A tryptophan on a strand of a Streptomyces NUDIX hydrolase marked the site examined here, and side chains from two loops of a nanobody (VHH) gathered around its ring. All structures and all effects on binding were computed by a predictive model, and none was measured.

Target sequence: MAAAVVLNDRDEVLLMWRHRFATDTWNWEIPSGIVEDGESLTAAAREVLEETGYQVKAAALRPLAYNQLIGGMCNAEHTVFLARDAVRIAEPTDTHEADRIGWFPLDGVQQMIDDRQIVAGVAVTGLLQLLARH

Starting nanobody sequence: QVQLVESGGGLVQAGGSLRLSCAASGFTGEIIQWWWYRQAPGKEREWVAAIESDDGGTWYADSVKGRFTISRDNAKNTVYLQMNSLKPEDTAVYYCNVYELLDEDRVEQYWGQGTQVTVSA

Predicted starting complex, target first:
């Protein structure tokens, strides 16, 4: 899986409201998707565009976090990139579902994690890594 | 500035019911989500229920499913929590939390000051 923490010049991160059917949960998440073939950079940039309508340059993505969800029990690996300079070039593609997007102040993210408004492992890991280095 | 005012708390015997309200004012954007949280003394704040302002749906913590119902009145900018079959373990300060969507896709969140719910045995 490839994912992106998209940060703007106002110190806000781009999140989207997602439903996870397996756990029947809704939460704020970072853009993410499966890397079937090719590079995780390209997949992350594609998922940002498709899920949010924001374009990021794949060549400008920087490594932020890497994790293995259940170390040695399955092949679930996540690569998280930091992206900047996102530009809105399209409307989100799936507006008839309850998916919303928005820019959230970075200084509120720790509280959102504490309150379980952000619960996806890739989002928590990527956002906490950003908070630790910012 | 957005302000949230919770009301409807009080003392009730186990098995009883209460209805909480949270009214929002002072927003300049669109309220998109309403959340109820609770915090018992000495415990971390925990999620209870959430509702989207449009037709997106409702969600409940397992500990309250079937007993609590969240609803909204967008014309009054108010969210409600109907609490039935109350138990002593439901005793807590109940907080309203909202998300406001602003220009340029910015999102802000706000918390109320809370309303006390006490359930006696």
């Amino acid at each position: 899986m490839a994912a992106a923490v998209v940060l703007n010049d106002r110190d806000e991160v781009l999140l989207m409201w997602r439903h996870r059917f397996a756990t029947d949960t809704w939460n704020w998440e970072i853009p993410s998707g499966i890397v079937e073939d090719g590079e995780s950079l390209t997949a992350a940039a594609r998922e940002v565009l498709e899920e949010t309508g924001y374009q990021v340059k794949a060549a400008a993505l920087r490594p932020l976090a890497y994790n293995q969800l259940i170390g040695g029990m399955c092949n679930a690996e996540h690569t998280v990139f930091l992206a900047r300079d996102a530009v809105r070039i399209a409307e989100p593609t799936d507006t008839h579902e309850a998916d919303r997007i928005g820019w959230f102040p970075l200084d509120g993210v720790q509280q959102m994690i504490d309150d379980r408004q952000i619960v996806a492992g890739v989002a928590v890991t990527g956002l906490l890594q950003l908070l630790a280095r910012h | 500035q957005v302000q949230l005012v919770e009301s409807g708390g009080g003392l009730v015997q186990a098995g009883g019911s209460l209805r909480l309200s949270c009214a929002a004012s002072g927003f300049t954007g669109e309220i998109i989500q309403w959340w109820w949280y609770r915090q018992a003394p000495g415990k971390e704040r925990e999620w209870v229920a959430a509702i989207e302002s449009d037709d997106g749906g409702t969600w409940y913590a397992d500990s309250v499913k079937g007993r609590f119902t969240i609803s909204r009145d967008n014309a009054k900018n108010t969210v409600y929590l109907q609490m039935n079959s109350l138990k002593p373990e439901d005793t807590a300060v109940y907080y309203c939390n909202v998300y406001e969507l602003l220009d340029e896709d910015r999102v802000e969140q706000y918390w109320g000051q809370g309303t006390q719910v006490t359930v006696s045995a």

Residues were numbered sequentially along each chain, without an antibody scheme. The tryptophan, target Trp17, formed an aromatic surface with Trp26 and Trp28, bordered by Arg100, and the binder's CDR1 and CDR2 covered it. CDR3 paired with the target strand at Trp103, while framework residues met target Asp115 and Gln117. Each candidate was made from, and compared with, the best design up to that point, called the parent sequence.

The first candidate carried E52F in CDR2, where Glu52 had hydrogen-bonded to target Trp17. As modeled, the edit appeared to impair binding severely, and it was dropped. The variant could not be placed reliably on the target. Phenylalanine cannot accept the indole's hydrogen bond as a carboxylate does, and its bulk may also have fitted poorly.

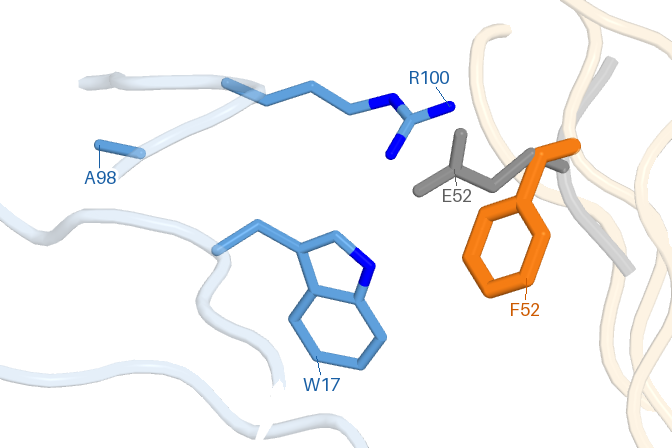
E52F near target Trp17, Ala98 and Arg100, with the old side chain in gray, the new one in orange and target residues in blue. Only one of the repeated predictions is pictured each time, with dashes for its possible hydrogen bonds; the discussion ignores those that don't recur across predictions.

The next candidate combined W35L, E52G and Y99T. In CDR1, Trp35 had rested against target Trp17 and Gln117, and binder Glu52 had bonded to that tryptophan. In CDR3, Tyr99 had contacted target Trp28, Phe104 and Met112 and hydrogen-bonded to Gln117. Built from the parent sequence, this variant was predicted to be much the weaker binder and was discarded. No dependable complex emerged. Shrinking these side chains together probably removed too much interface, although no single edit could be blamed.

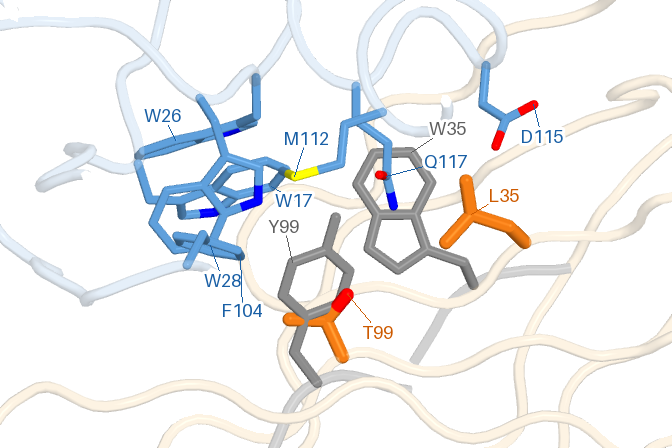
Y99T and W35L among target residues including Trp17, Trp28, Phe104 and Gln117.

L102G removed a CDR3 side chain that had no consistent contact with the target. With this edit, engagement was expected to be enhanced, and it entered the parent sequence. Gly102 made no consistent contact either, but binder Gln109 gained a hydrogen bond to target Gln117, while binder Tyr99 lost its contact with target Met112. Glycine may have let the loop settle more comfortably, though the contacts alone did not explain the gain.

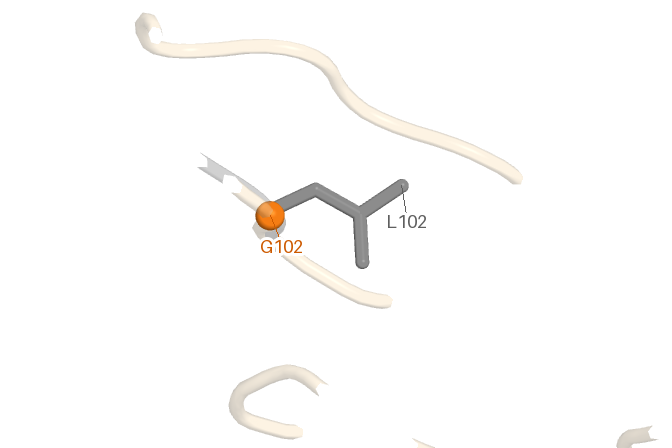
L102G, with no target residue near enough to be drawn.

E52T shortened binder Glu52, which in the updated parent sequence bonded to target Trp17 and formed a salt bridge with Arg100, near the like charge of Asp99. The modeled edit appeared to weaken binding greatly and was not kept. Thr52 had no lasting target contact, and binder Ile32, Tyr99 and Gln109 lost contacts with target Arg100, Trp28 and Gln111, respectively. A short, neutral, branched side chain probably could not serve the carboxylate's partners.

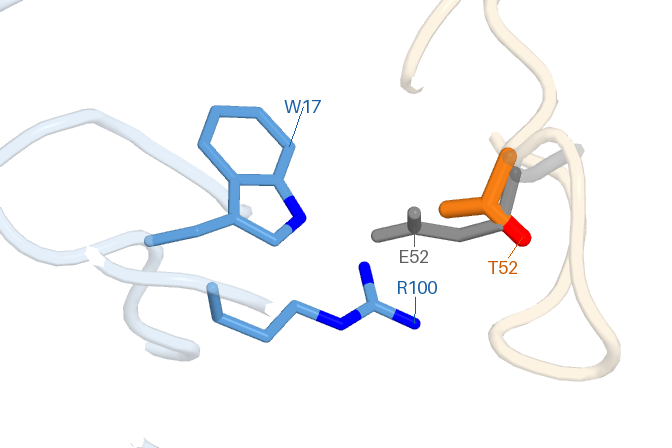
E52T beside target Trp17 and Arg100.

E108D shortened an acidic CDR3 residue that only grazed target Pro105. The resulting variant was computed to be neither stronger nor weaker than the parent sequence, which was retained. Asp108 brushed the same proline, suggesting that side-chain length mattered little at this edge of the interface.

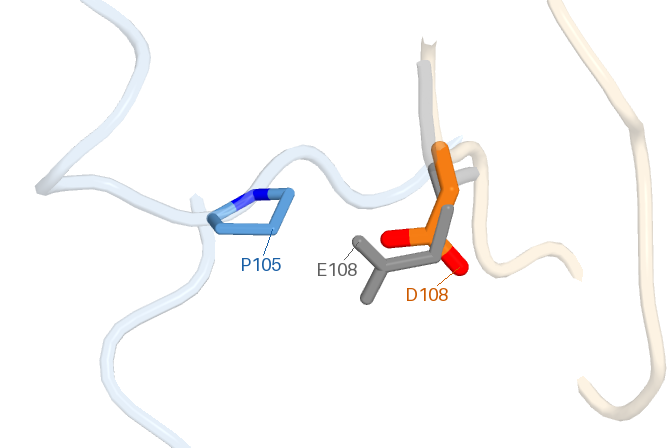
E108D beside target Pro105.

Q33N altered a CDR1 glutamine that lay against target Trp17. Once the binder took on this edit, its engagement was predicted to improve, and the edit was carried forward. Asn33 kept the contact. Binder Trp35, Glu52 and Tyr99 gained packing against target Gln117, Trp26 and Met112, respectively, although binder Gln109 lost its bond to target Gln117. The shorter amide may have allowed neighboring side chains to sit closer to the target.

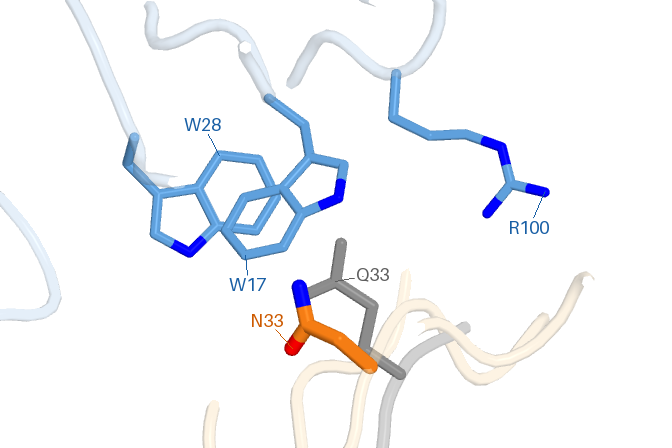
Q33N with target Trp17, Trp28 and Arg100.

W59I, E104I and R106D were introduced together. Trp59 of CDR2 had covered target Trp17, Thr25 and Trp26. In CDR3, Glu104 had formed a salt bridge with target Arg10, and Arg106 had leaned on that same arginine, despite their like charges, while pairing with target Glu12. In the model, the combination appeared to impair binding sharply, and it was rejected. Its position on the target was uncertain. Lost aromatic packing or a new acid near target Glu12 could have contributed, but the effects were not separated.

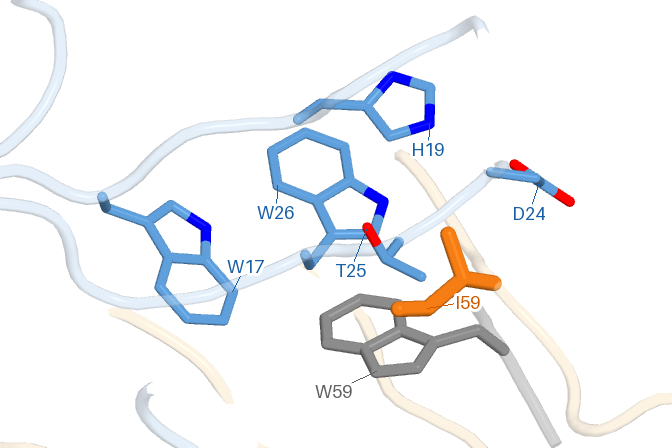
W59I with target Trp17, His19, Asp24, Thr25 and Trp26.

Another candidate carried Y99E, D105N and R106K, all in CDR3. Binder Tyr99 had contacted target Trp28, Phe104, Met112 and Gln117, and binder Arg106 had met target Arg10 and Glu12. Binder Asp105 had hydrogen-bonded to target Tyr54, formed a salt bridge with Arg88 and paired its backbone with that of Trp103. The variant was predicted to bind far more weakly than the parent sequence and was set aside. It yielded no trustworthy arrangement. A charge placed on a largely nonpolar patch and the removal of the partner of target Arg88 were both plausible causes.

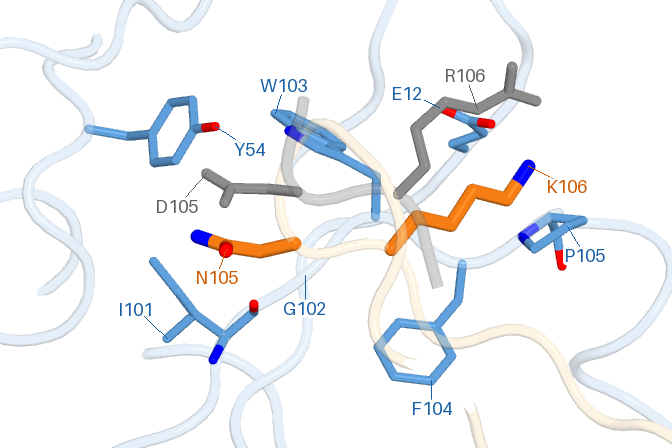
D105N and R106K laid onto the earlier design's pose, with target residues including Glu12, Tyr54 and Trp103.

E52D, D54S and D55T rearranged the acidic residues of CDR2. Binder Glu52 had bonded to target Trp17 and lain against both Trp17 and Trp26, binder Asp54 had paired with target Arg100, and binder Asp55 had no regular partner. With these edits, engagement was expected to strengthen, and all three joined the parent sequence. Asp52 kept the hydrogen bond and the Trp26 contact and took over the salt bridge to target Arg100, which Ser54 only skimmed. Thr55 settled against target Trp26. Binder Ile32 gained packing with target Trp17, while binder Tyr37 lost packing with target Gln117. One well-placed acid may have served better than a cluster, but the credit belonged to the set.

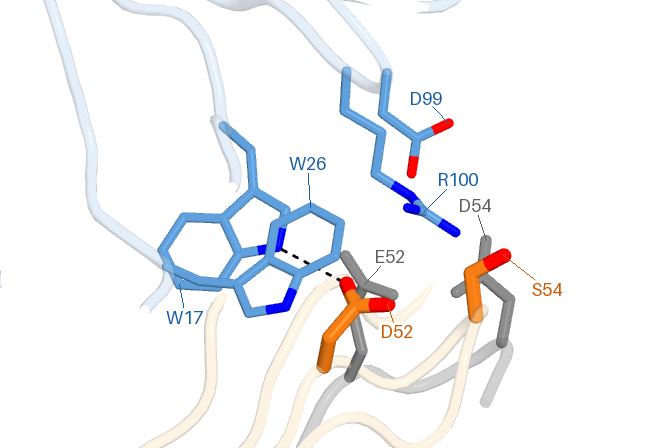
E52D and D54S with target Trp17, Trp26, Asp99 and Arg100.

I32L moved the branch point of a CDR1 side chain that touched target Trp17, Trp28 and Arg100. When modeled, the edit appeared to impair binding, so Ile32 was kept. Leu32 still reached target Trp28 and Arg100 but no longer Trp17, and a salt bridge gained between binder Glu104 and target Arg10 did not compensate. The shape of isoleucine probably fitted the tryptophans better.

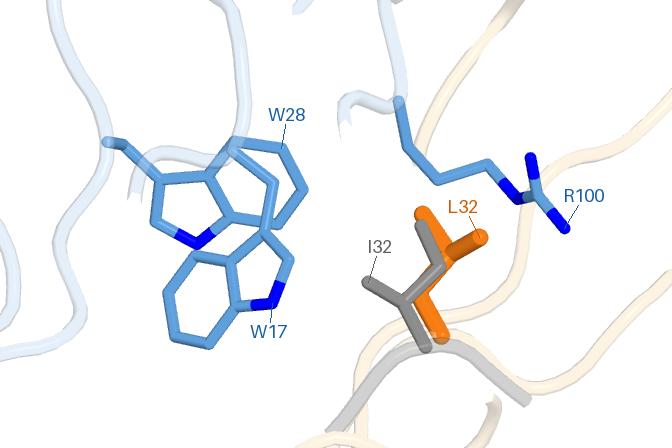
I32L with target Trp17, Trp28 and Arg100.

D105E lengthened the CDR3 acid that engaged target Tyr54, Arg88 and the backbone of Trp103. This variant was predicted to bind about as well as the parent sequence and was not adopted. Glu105 reproduced those interactions, which suggested that the site could accommodate a carboxylate of either length.

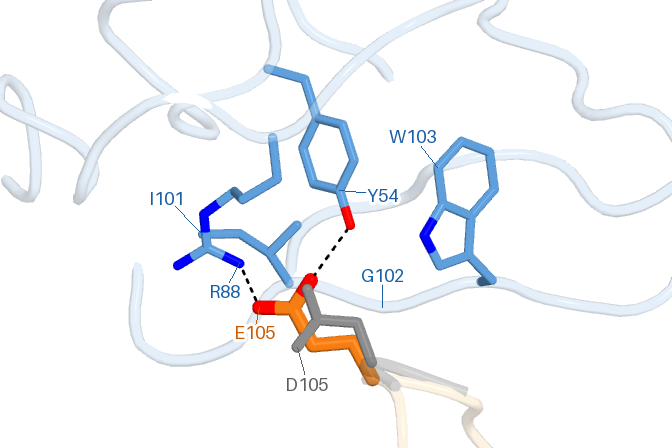
D105E with target residues including Tyr54, Arg88 and Trp103.

Y99N replaced the CDR3 tyrosine that lay against target Trp28, Phe104 and Met112 and bonded to Gln117. With asparagine there, engagement was expected to be preserved, and the parent sequence stayed unchanged. Asn99 hydrogen-bonded to target Trp28 and Gln117. Binder Val107 gained contact with target Trp28, binder Gln109 switched its bond from target Gln111 to Gln117, and binder Asp52 lost its salt bridge. The new contacts may have offset the missing ring, so its loss alone seemed unlikely to explain the earlier combined edits.

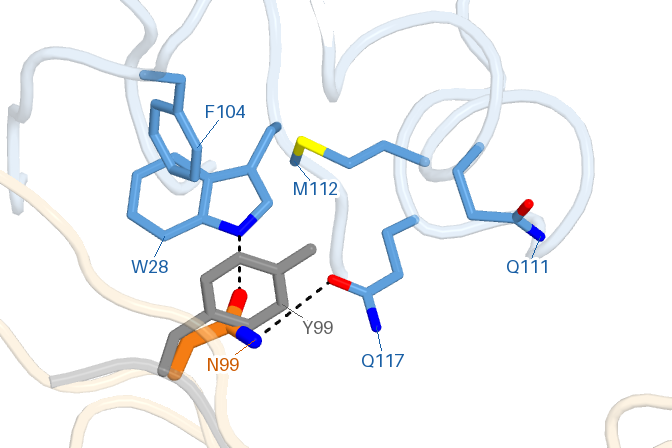
Y99N with target Trp28, Phe104, Gln111, Met112 and Gln117.

D52N, S54L and G57S were combined in CDR2. Binder Asp52 had engaged target Trp17, Trp26 and Arg100, binder Ser54 had scarcely reached that arginine, and binder Gly57 had no stable contact. The modeled set appeared to reduce binding and was dropped. Asn52 stayed against target Trp26 but lacked the hydrogen bond and salt bridge. Leu54 met target Ala98 and Arg100, and Ser57 grazed target Trp26. CDR3 gained contacts with target Arg100 and Ile101 but lost those with Met112 and Gln111. The added packing apparently did not repay these losses.

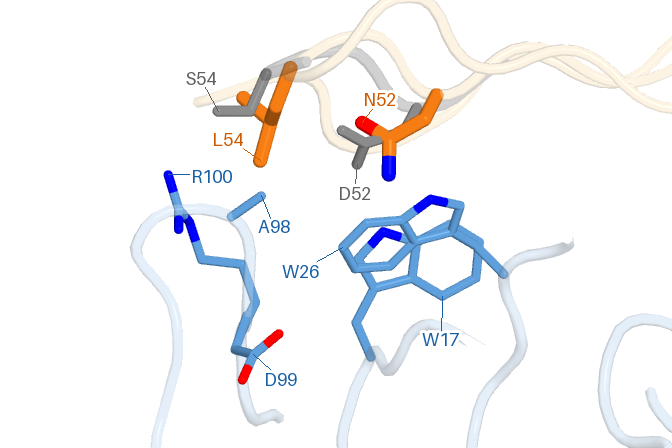
D52N and S54L with target Trp17, Trp26, Ala98, Asp99 and Arg100.

L101M changed a CDR3 leucine in marginal contact with target Ile101. Made from the parent sequence, the variant was computed to be an equivalent binder and was not carried forward. Met101 lay against target Arg100 and binder Val107 gained contact with target Trp28, but binder Asp52 lost its salt bridge to the arginine. These changes may have roughly canceled.

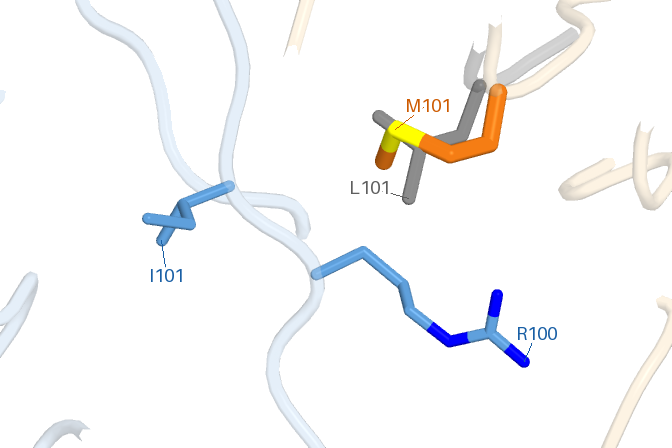
L101M beside target Arg100 and Ile101.

D52Q put a longer, neutral amide in place of the CDR2 aspartate that bonded to target Trp17, touched Trp26 and paired with Arg100. With this edit, engagement was predicted to be impaired, and Asp52 was retained. Gln52 hydrogen-bonded to both tryptophans and still lay against Trp26, but formed no salt bridge. A negative charge probably suited this position, although the bridge itself had disappeared in other candidates without an evident net cost.

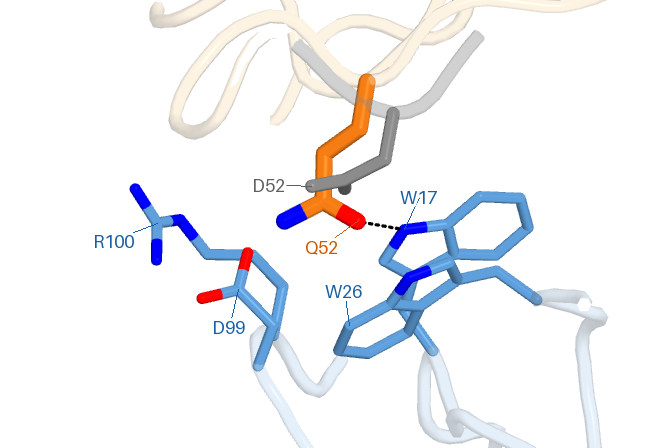
D52Q with target Trp17, Trp26, Asp99 and Arg100.

A further candidate joined W35M, D52E and Y99I. Binder Trp35 had contacted target Trp17 and Gln117, binder Asp52 had engaged target Trp17, Trp26 and Arg100, and binder Tyr99 had spanned target Trp28, Phe104, Met112 and Gln117. As modeled, the edits appeared to impair binding heavily, and none was kept. No credible binding geometry was found. Glutamate at 52 and asparagine at 99 had each been compatible with a complex, which cast suspicion on the loss of Trp35, although Ile99 also lacked a hydrogen-bonding side chain.

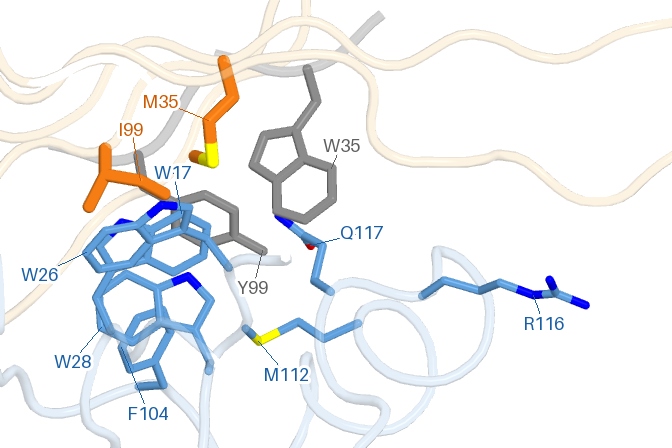
Y99I and W35M among target residues including Trp17, Trp28, Phe104, Met112 and Gln117.

The best design overall carried Q33N, E52D, D54S, D55T and L102G. It was predicted to bind far better than the starting nanobody, and its interface was modeled with confidence.

Final nanobody sequence: QVQLVESGGGLVQAGGSLRLSCAASGFTGEIINWWWYRQAPGKEREWVAAIDSSTGGTWYADSVKGRFTISRDNAKNTVYLQMNSLKPEDTAVYYCNVYELGDEDRVEQYWGQGTQVTVSA

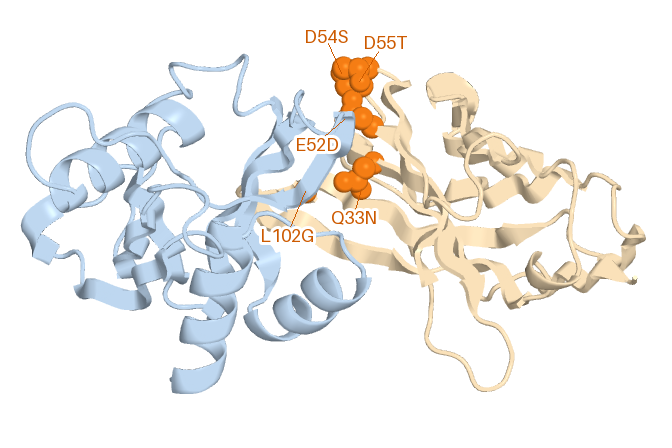
The whole final complex, with the target in pale blue, the binder in pale orange and side chains that differ from the start as orange spheres.

Taken together, the predictions favored close coverage of target Trp17, Trp26 and Trp28, with isoleucine at binder position 32, the shorter amide at 33 and a carboxylate at 52, best as aspartate accompanied by Ser54 and Thr55. Binder Trp35 and Trp59 seemed worth preserving, although neither was edited alone. In CDR3, the predictions favored glycine at 102 and accepted hydrogen-bonding tyrosine or asparagine at 99 and either acid at 105, facing target Tyr54 and Arg88. The backbones of binder residues 105 and 107 paired with target Trp103, and the unedited Tyr37, Arg45 and Asn97 of the binder held the region of target Asp115 and Gln117. The predictions disfavored neutral residues at 52, leucine at 32 and the replacement of an interface aromatic together with other contacting side chains.